How does a protein loop get a grip on a surface that is part grease, part charge and part exposed backbone? Nonpolar side chains call for a close fit, while polar groups need partners to replace the water they give up. That was the problem posed by this site on a type II toxin-antitoxin system RelE/ParE family toxin from Verrucomicrobiota, where helices, strands and a loop come together.

The target sequence: MKIRVELDPQVREFVRALAPEPRKRLREGLRGLEQERGDLKQLEAELAGYVRLRVGGYRVITRFYAEHGHRVARCVFAEKRAVVYELFSEILHGPPGAE

The starting binder, a nanobody: QVQLQESGGGLVQAGGSLRLSCAASGGLFRYLDLAWFRQAPGKAREFAAGIRAFGGTIDYEDSVKGRFTISRDNAKNTMYLQMNSLKPEDTAVYYCAADHILRDRDRTLESGYDYWGKGTQVTVSS

Predicted starting complex, target first:
Amino acid sequence: MKIRVELDPQVREFVRALAPEPRKRLREGLRGLEQERGDLKQLEAELAGYVRLRVGGYRVITRFYAEHGHRVARCVFAEKRAVVYELFSEILHGPPGAE
Amino acid sequence: QVQLQESGGGLVQAGGSLRLSCAASGGLFRYLDLAWFRQAPGKAREFAAGIRAFGGTIDYEDSVKGRFTISRDNAKNTMYLQMNSLKPEDTAVYYCAADHILRDRDRTLESGYDYWGKGTQVTVSS
């Protein structure tokens, strides 16, 4: 059974702005989520409850859940590996030491 | 920490126009959902217009639809409110508000935003 893949606006725009080759690879990786395929890893600590999809140098932060009898993979944030976790954590929790 | 500063308020005659600006600093502007709220004397601060990040939705309170236009310029870290056909009942302190994306909050409510400017006065005379 197919998982419904939903892309949040930041993810959709991130993919659209890539050069053609990485864009194609990332779209293929995202399509693979329909069958729960890809390099998936559960995140821990302050990011527990999220799963990241790895595609080359990119990471897509995703939540899997069931809703009305359907499985959903909601892709909520996408960035390069070097910055993805720090930015995502800052967006969720605020900068370290901010109130 | 995001800091917001409004400008562009003032005194204007009914039927006139004003453009408000909200400059943001200290943060990740492109990842902010943004709004204008307004507070008339003796009243609660109420939603006027909102604009989400990354081509998301734009919302207007019914009394300003067709007269006010919200926009954002991510390169300048600035949000705008173009206010046309102003009426005396538009007189209020206008506040810009912001919250990071992914915080699942009702963006039409004051509680939907963590960051606030100090406000700018708009006075519409008869």

Every structure and every verdict on binding here came from computation, not experiment. Numbering runs sequentially along each chain, rather than by an antibody scheme. A script chose the substitutions, each time applying them to the running best.

## Design 1: L28F

The interaction made by the L28F variant, in CDR1, was predicted to lose strength against the running best, our starting nanobody. Leucine had rested against the target's E90, and phenylalanine touched both E90 and L87. So the added contact bought nothing, perhaps because a rigid ring sat less comfortably beside that charged helix residue.

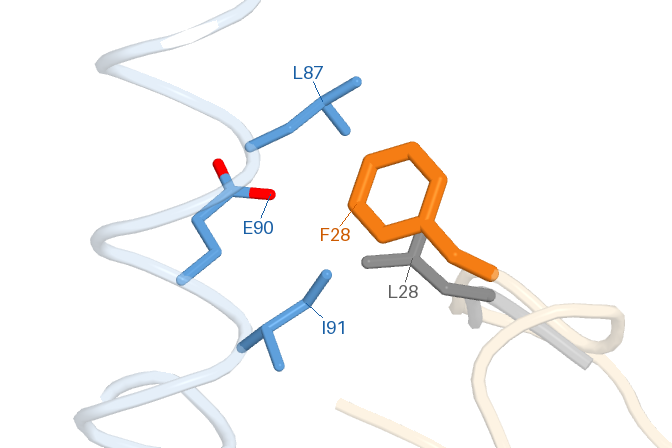
L28F near the target's L87, E90 and I91, with the old side chain gray, the new one orange and target residues blue. The close-ups each come from a single predicted structure, whose polar contacts are dashed; the discussion ignores those that don't recur across predictions.

## Design 2: Y31W

Given Y31W, also in CDR1, the model expected greatly diminished binding. Tyrosine had lain against the target's F77 and I91, spanning a strand and a helix. With tryptophan, no reliable pose emerged, so we can only infer that the larger ring system did not suit that space.

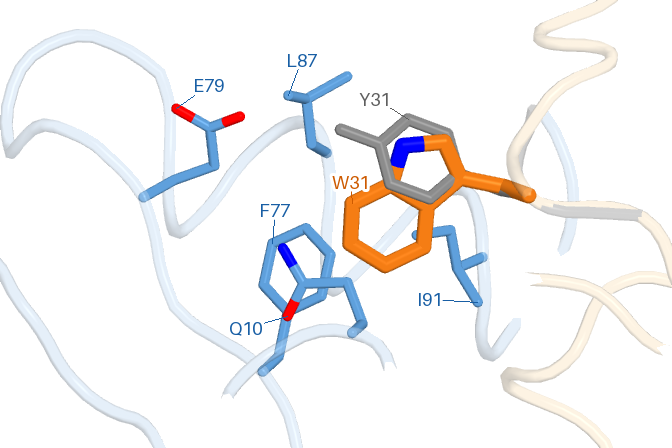
Y31W laid onto the earlier design's pose, with the target's F77, E79, L87 and I91.

## Design 3: F54N, L102P, D104L

Next came F54N in CDR2 with L102P and D104L in CDR3, and the predicted effect was highly unfavorable. The binder's F54 had covered the target's P9, Q10 and E13, its L102 had nestled among V76, F88, I91 and L92, and its D104 had grazed R74. The variant could not be placed with confidence. Giving up a ring and constraining the loop with proline were both plausible costs, but we cannot separate them.

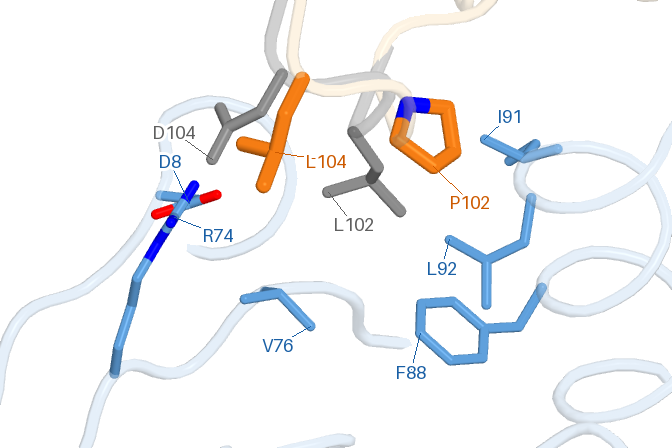
L102P and D104L laid onto the earlier design's pose, with the target's R74, V76, F88, I91 and L92.

## Design 4: F54L, H100M, R103T

F54L in CDR2, together with H100M and R103T in CDR3, severely compromised predicted affinity. Besides the F54 ring, this removed a histidine that leaned on the target's I91 and an arginine that hydrogen-bonded to the backbone of I91. No dependable pose remained to tell us which loss mattered most.

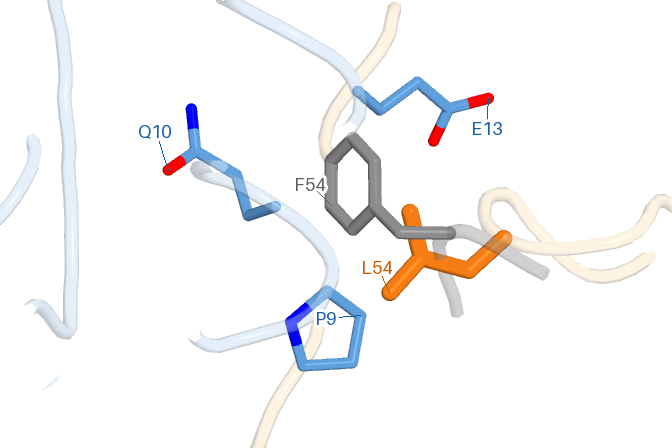
F54L with the target's P9, Q10 and E13.

## Design 5: L102Y

L102Y, alone in CDR3, made predicted binding much weaker. Leucine had occupied the nonpolar patch formed by the target's V76, F88, I91 and L92, whereas tyrosine left the model unsure how the proteins met. That patch probably had little room for a long, flat ring tipped with a hydroxyl.

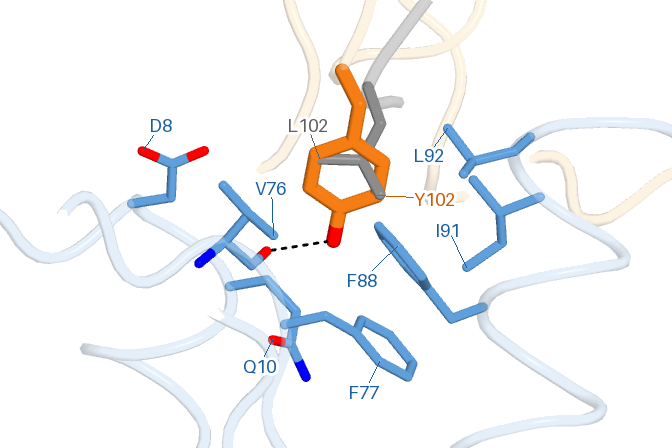
L102Y with the target's V76, F88, I91 and L92.

## Design 6: L28R

The interaction made by the L28R variant kept roughly the computed strength of the running best. Where this CDR1 leucine had simply touched the target's E90, arginine formed a salt bridge with it and also lay against L87. Exposed ion pairs often do little more than repay the cost of shedding water, which may explain the draw. We stayed with leucine.

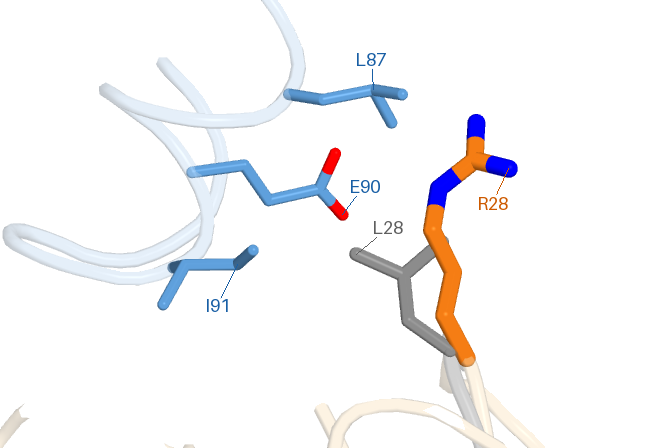
L28R with the target's L87, E90 and I91.

## Design 7: A53N, I101F, R103L

Given A53N in CDR2, plus I101F and R103L in CDR3, the model expected far poorer binding. The binder's A53 had only brushed the target's P9, its I101 had met Q10, and its R103 had bonded to the I91 backbone. No trustworthy pose was found. A leucine side chain cannot donate that hydrogen bond, though the other substitutions may also have hurt.

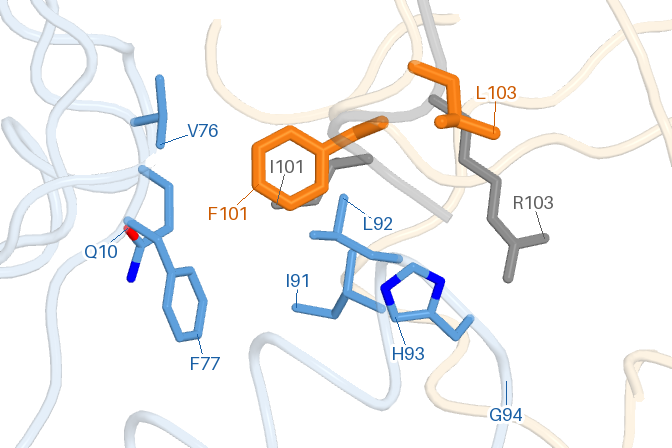
I101F and R103L with the target's Q10, I91, L92 and G94.

## Design 8: H100Y, D114T, Y115G

For H100Y, D114T and Y115G, all in CDR3, the predicted effect was favorable. Histidine had contacted the target's I91, and tyrosine reached both I91 and P96. Positions 114 and 115 had made no lasting contact before, but now T114 met P96, while G115 lightly touched P96 and G97.

The nanobody's N-terminus joined in too. Its Q1 lay against the target's A98 and E99, and its V2 made a backbone-to-backbone hydrogen bond with P96. Aromatic rings pair well with proline, and removing Y115 may have made room for the target's tail, but the credit belongs to the group. All three were carried forward in the new running best.

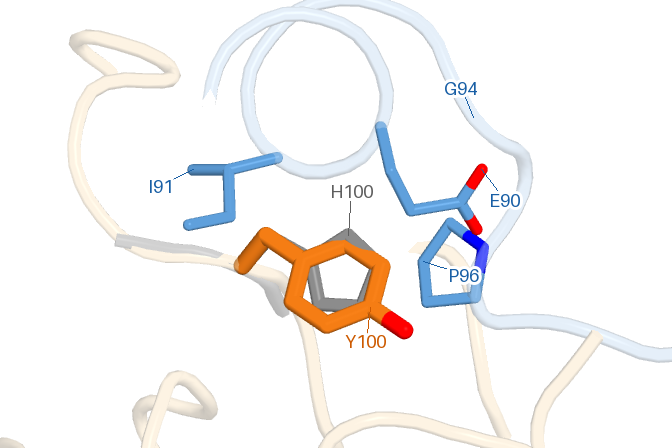
H100Y with the target's E90, I91, G94 and P96.

## Design 9: R103V

The R103V substitution in CDR3 sharply reduced predicted affinity. In the running best, arginine hydrogen-bonded to the backbone of the target's E90, I91, L92 and G94, while valine made no steady contact at all. The binder's Y100 picked up G94, and its Q1 lost the target's E99.

Think about the end of a helix, where carbonyl oxygens point outward without their usual partners. Arginine appeared to cap them, a job that a short hydrocarbon cannot do.

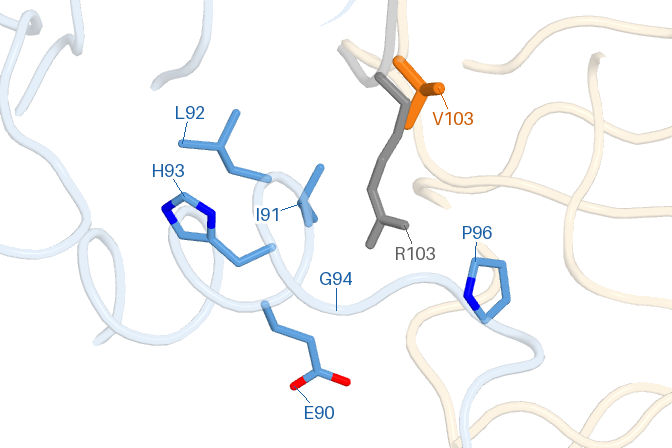
R103V with the target's E90, I91, L92 and G94.

## Design 10: Y31M

Y31M, in CDR1, made modelled binding far weaker. Tyrosine had been contacting the target's F77 and I91 and hydrogen-bonding to E79. Methionine kept the nonpolar contacts and added Q10, but lost the hydrogen bond. Elsewhere, the binder's Q1 gained the target's P95, and its D99 lost P96. Taken with tryptophan, this suggested a need for tyrosine's particular ring size and hydroxyl.

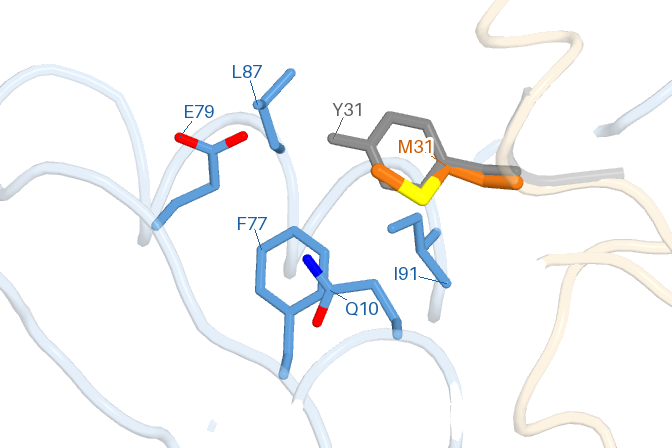
Y31M with the target's Q10, F77, E79 and I91.

## Design 11: I101R

The interaction made by the I101R variant lost a great deal of predicted strength. This CDR3 isoleucine was only skimming the target's Q10 and I91. Arginine reached P9 instead, and the binder's Y100 gained P95. The contacts hardly explain so large a loss, although a compact, branched side chain may have helped shape the loop.

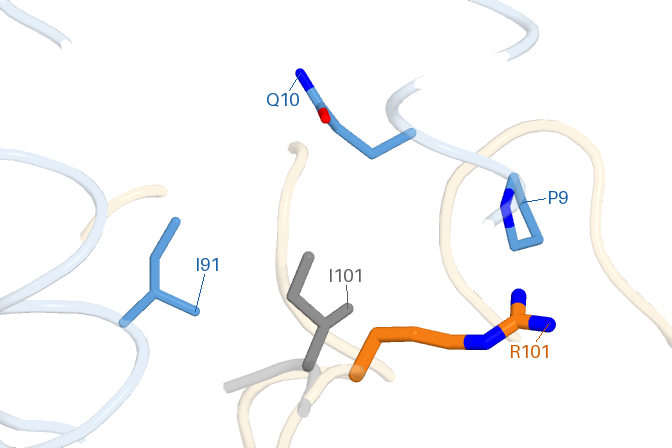
I101R with the target's P9, Q10 and I91.

## Design 12: L32A

Given L32A in CDR1, the model expected essentially unaltered binding. Leucine had just grazed the target's P96, and alanine made no consistent contact. Around it, the binder's G55 gained a backbone hydrogen bond to E13 and its Y100 reached G94, while its L28, D99 and R103 let go of L87, P96 and the E90 backbone, respectively. Those shifts apparently balanced out, and the running best stood.

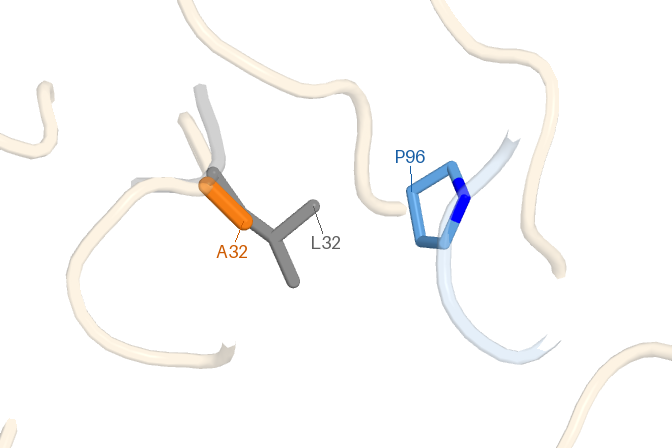
L32A with the target's P96.

## Design 13: L32H, F54L, L102I

With L32H, F54L and L102I, one in each CDR, the computed effect was strongly unfavorable. The original residues had touched, in turn, the edge of the target's P96, the helix bearing P9, Q10 and E13, and the V76 and F88 patch. The variant gave no convincing pose. Even moving leucine's branch point could disturb a snug fit, but that substitution was not isolated.

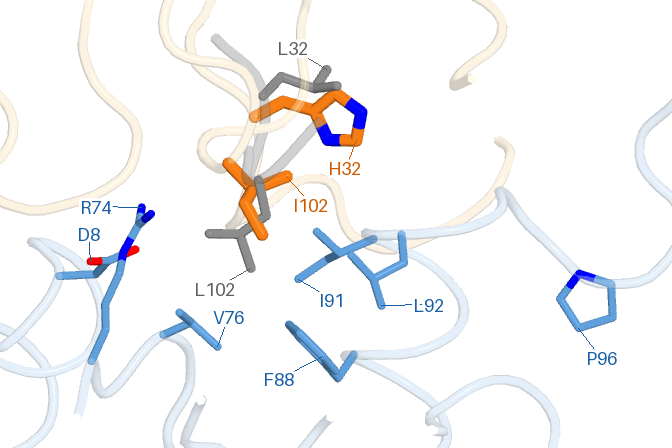
L102I and L32H with the target's V76, F88, I91 and P96.

## Design 14: D99E

The D99E substitution in CDR3 boosted predicted affinity. Aspartate had pressed against the target's P96, and glutamate touched it only lightly, while the neighboring binder residue Y100 gained a hydrogen bond to the target's E90. The same charge on a longer side chain may have let the loop settle differently. This became the running best.

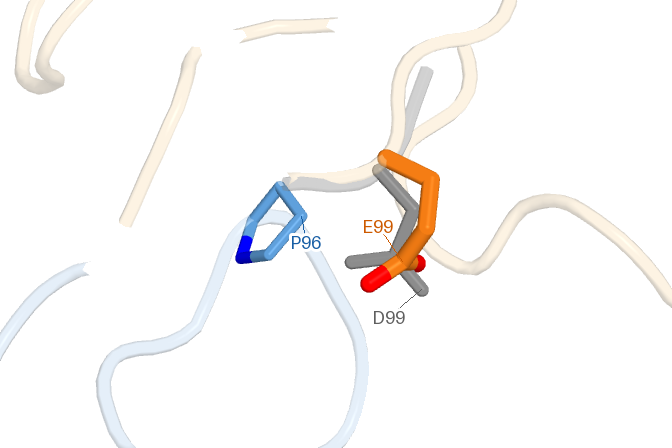
D99E with the target's P96.

## Design 15: T57R

T57R, in CDR2, made predicted binding weaker. Neither threonine nor arginine had a persistent target contact, yet the binder's Y100 lost its hydrogen bond to E90 and its L102 lost touch with I91. The effect seemed indirect, and the contacts do not reveal how it reached CDR3.

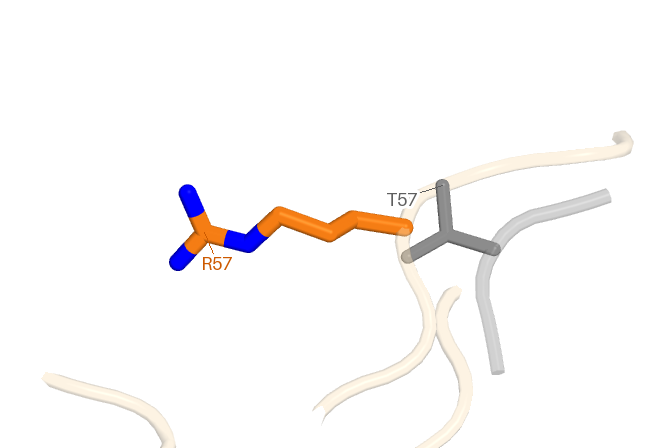
T57R, with no target residue close enough to be drawn.

## Design 16: Y31H, L32I, E99F

The variant combining Y31H and L32I in CDR1 with E99F in CDR3 lost much of the running best's predicted strength. The binder's Y31 had engaged the target's F77, I91 and E79, while its L32 and E99 had brushed P96. No credible pose survived. Histidine's shorter reach would fit the earlier sensitivity of position 31, though its share of the loss was unknown.

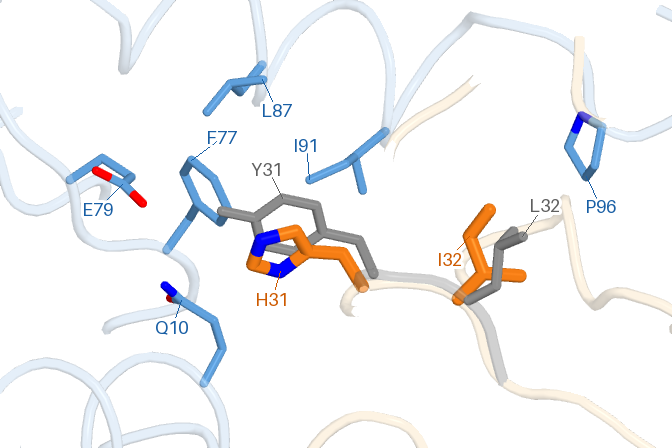
Y31H and L32I laid onto the earlier design's pose, with the target's F77, E79, I91 and P96.

## Design 17: D104N

Given D104N in CDR3, the model expected improved binding. Neither aspartate nor asparagine held a steady contact with the target, but the binder's I101 now settled against I91. Removing a charge while preserving size may have adjusted the loop, although the contacts offer little explanation. The substitution was kept.

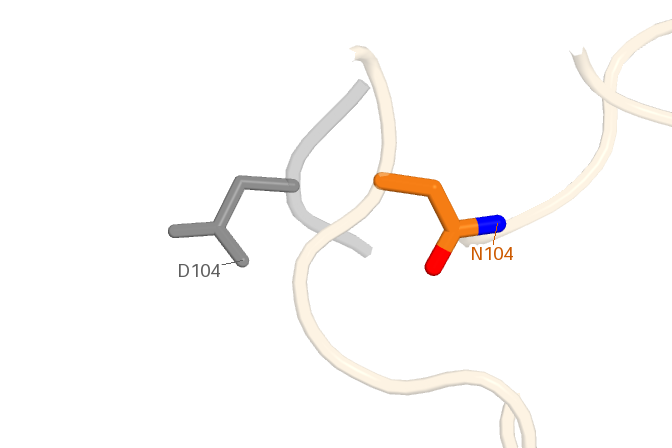
D104N, with no target residue close enough to be drawn.

## What the target asked for

Design 17 was the overall best, carrying D99E, H100Y, D104N, D114T and Y115G. It was predicted to bind far better than the start, with a confidently modelled interface.

Its sequence: QVQLQESGGGLVQAGGSLRLSCAASGGLFRYLDLAWFRQAPGKAREFAAGIRAFGGTIDYEDSVKGRFTISRDNAKNTMYLQMNSLKPEDTAVYYCAAEYILRNRDRTLESGYTGWGKGTQVTVSS

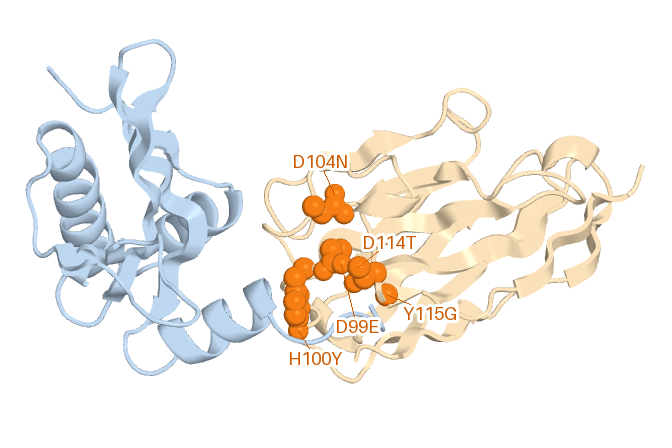
The whole final complex, with the target pale blue, the binder pale orange and side chains that differ from the start as orange spheres.

So what should we take away? The predictions favored a binder gathered around the target's I91. They favored tyrosine at binder position 31, covering F77 and I91 while bonding to E79, and a compact, branched hydrocarbon at 101. They also favored leucine at 102 for the V76 and F88 patch, and arginine at 103 for the backbone at the helix end. The binder's F54 covered P9, Q10 and E13, although it was never changed alone.

The modelled gains came from CDR3. Y100, T114 and G115, introduced together, extended the interface along the target's tail around P96, with the nanobody's N-terminus alongside. Glutamate at 99 and asparagine at 104 then appeared to help through their neighbors.

The predictions argued against tryptophan or methionine at binder position 31, tyrosine at 102, valine at 103, and arginine at 101 or 57. Position 28 tolerated arginine but not phenylalanine, and position 32 tolerated alanine. Above all, the predictions favored preserving the close nonpolar fit and the hydrogen bonds beside it, since an extra contact alone was no promise of a gain in predicted affinity.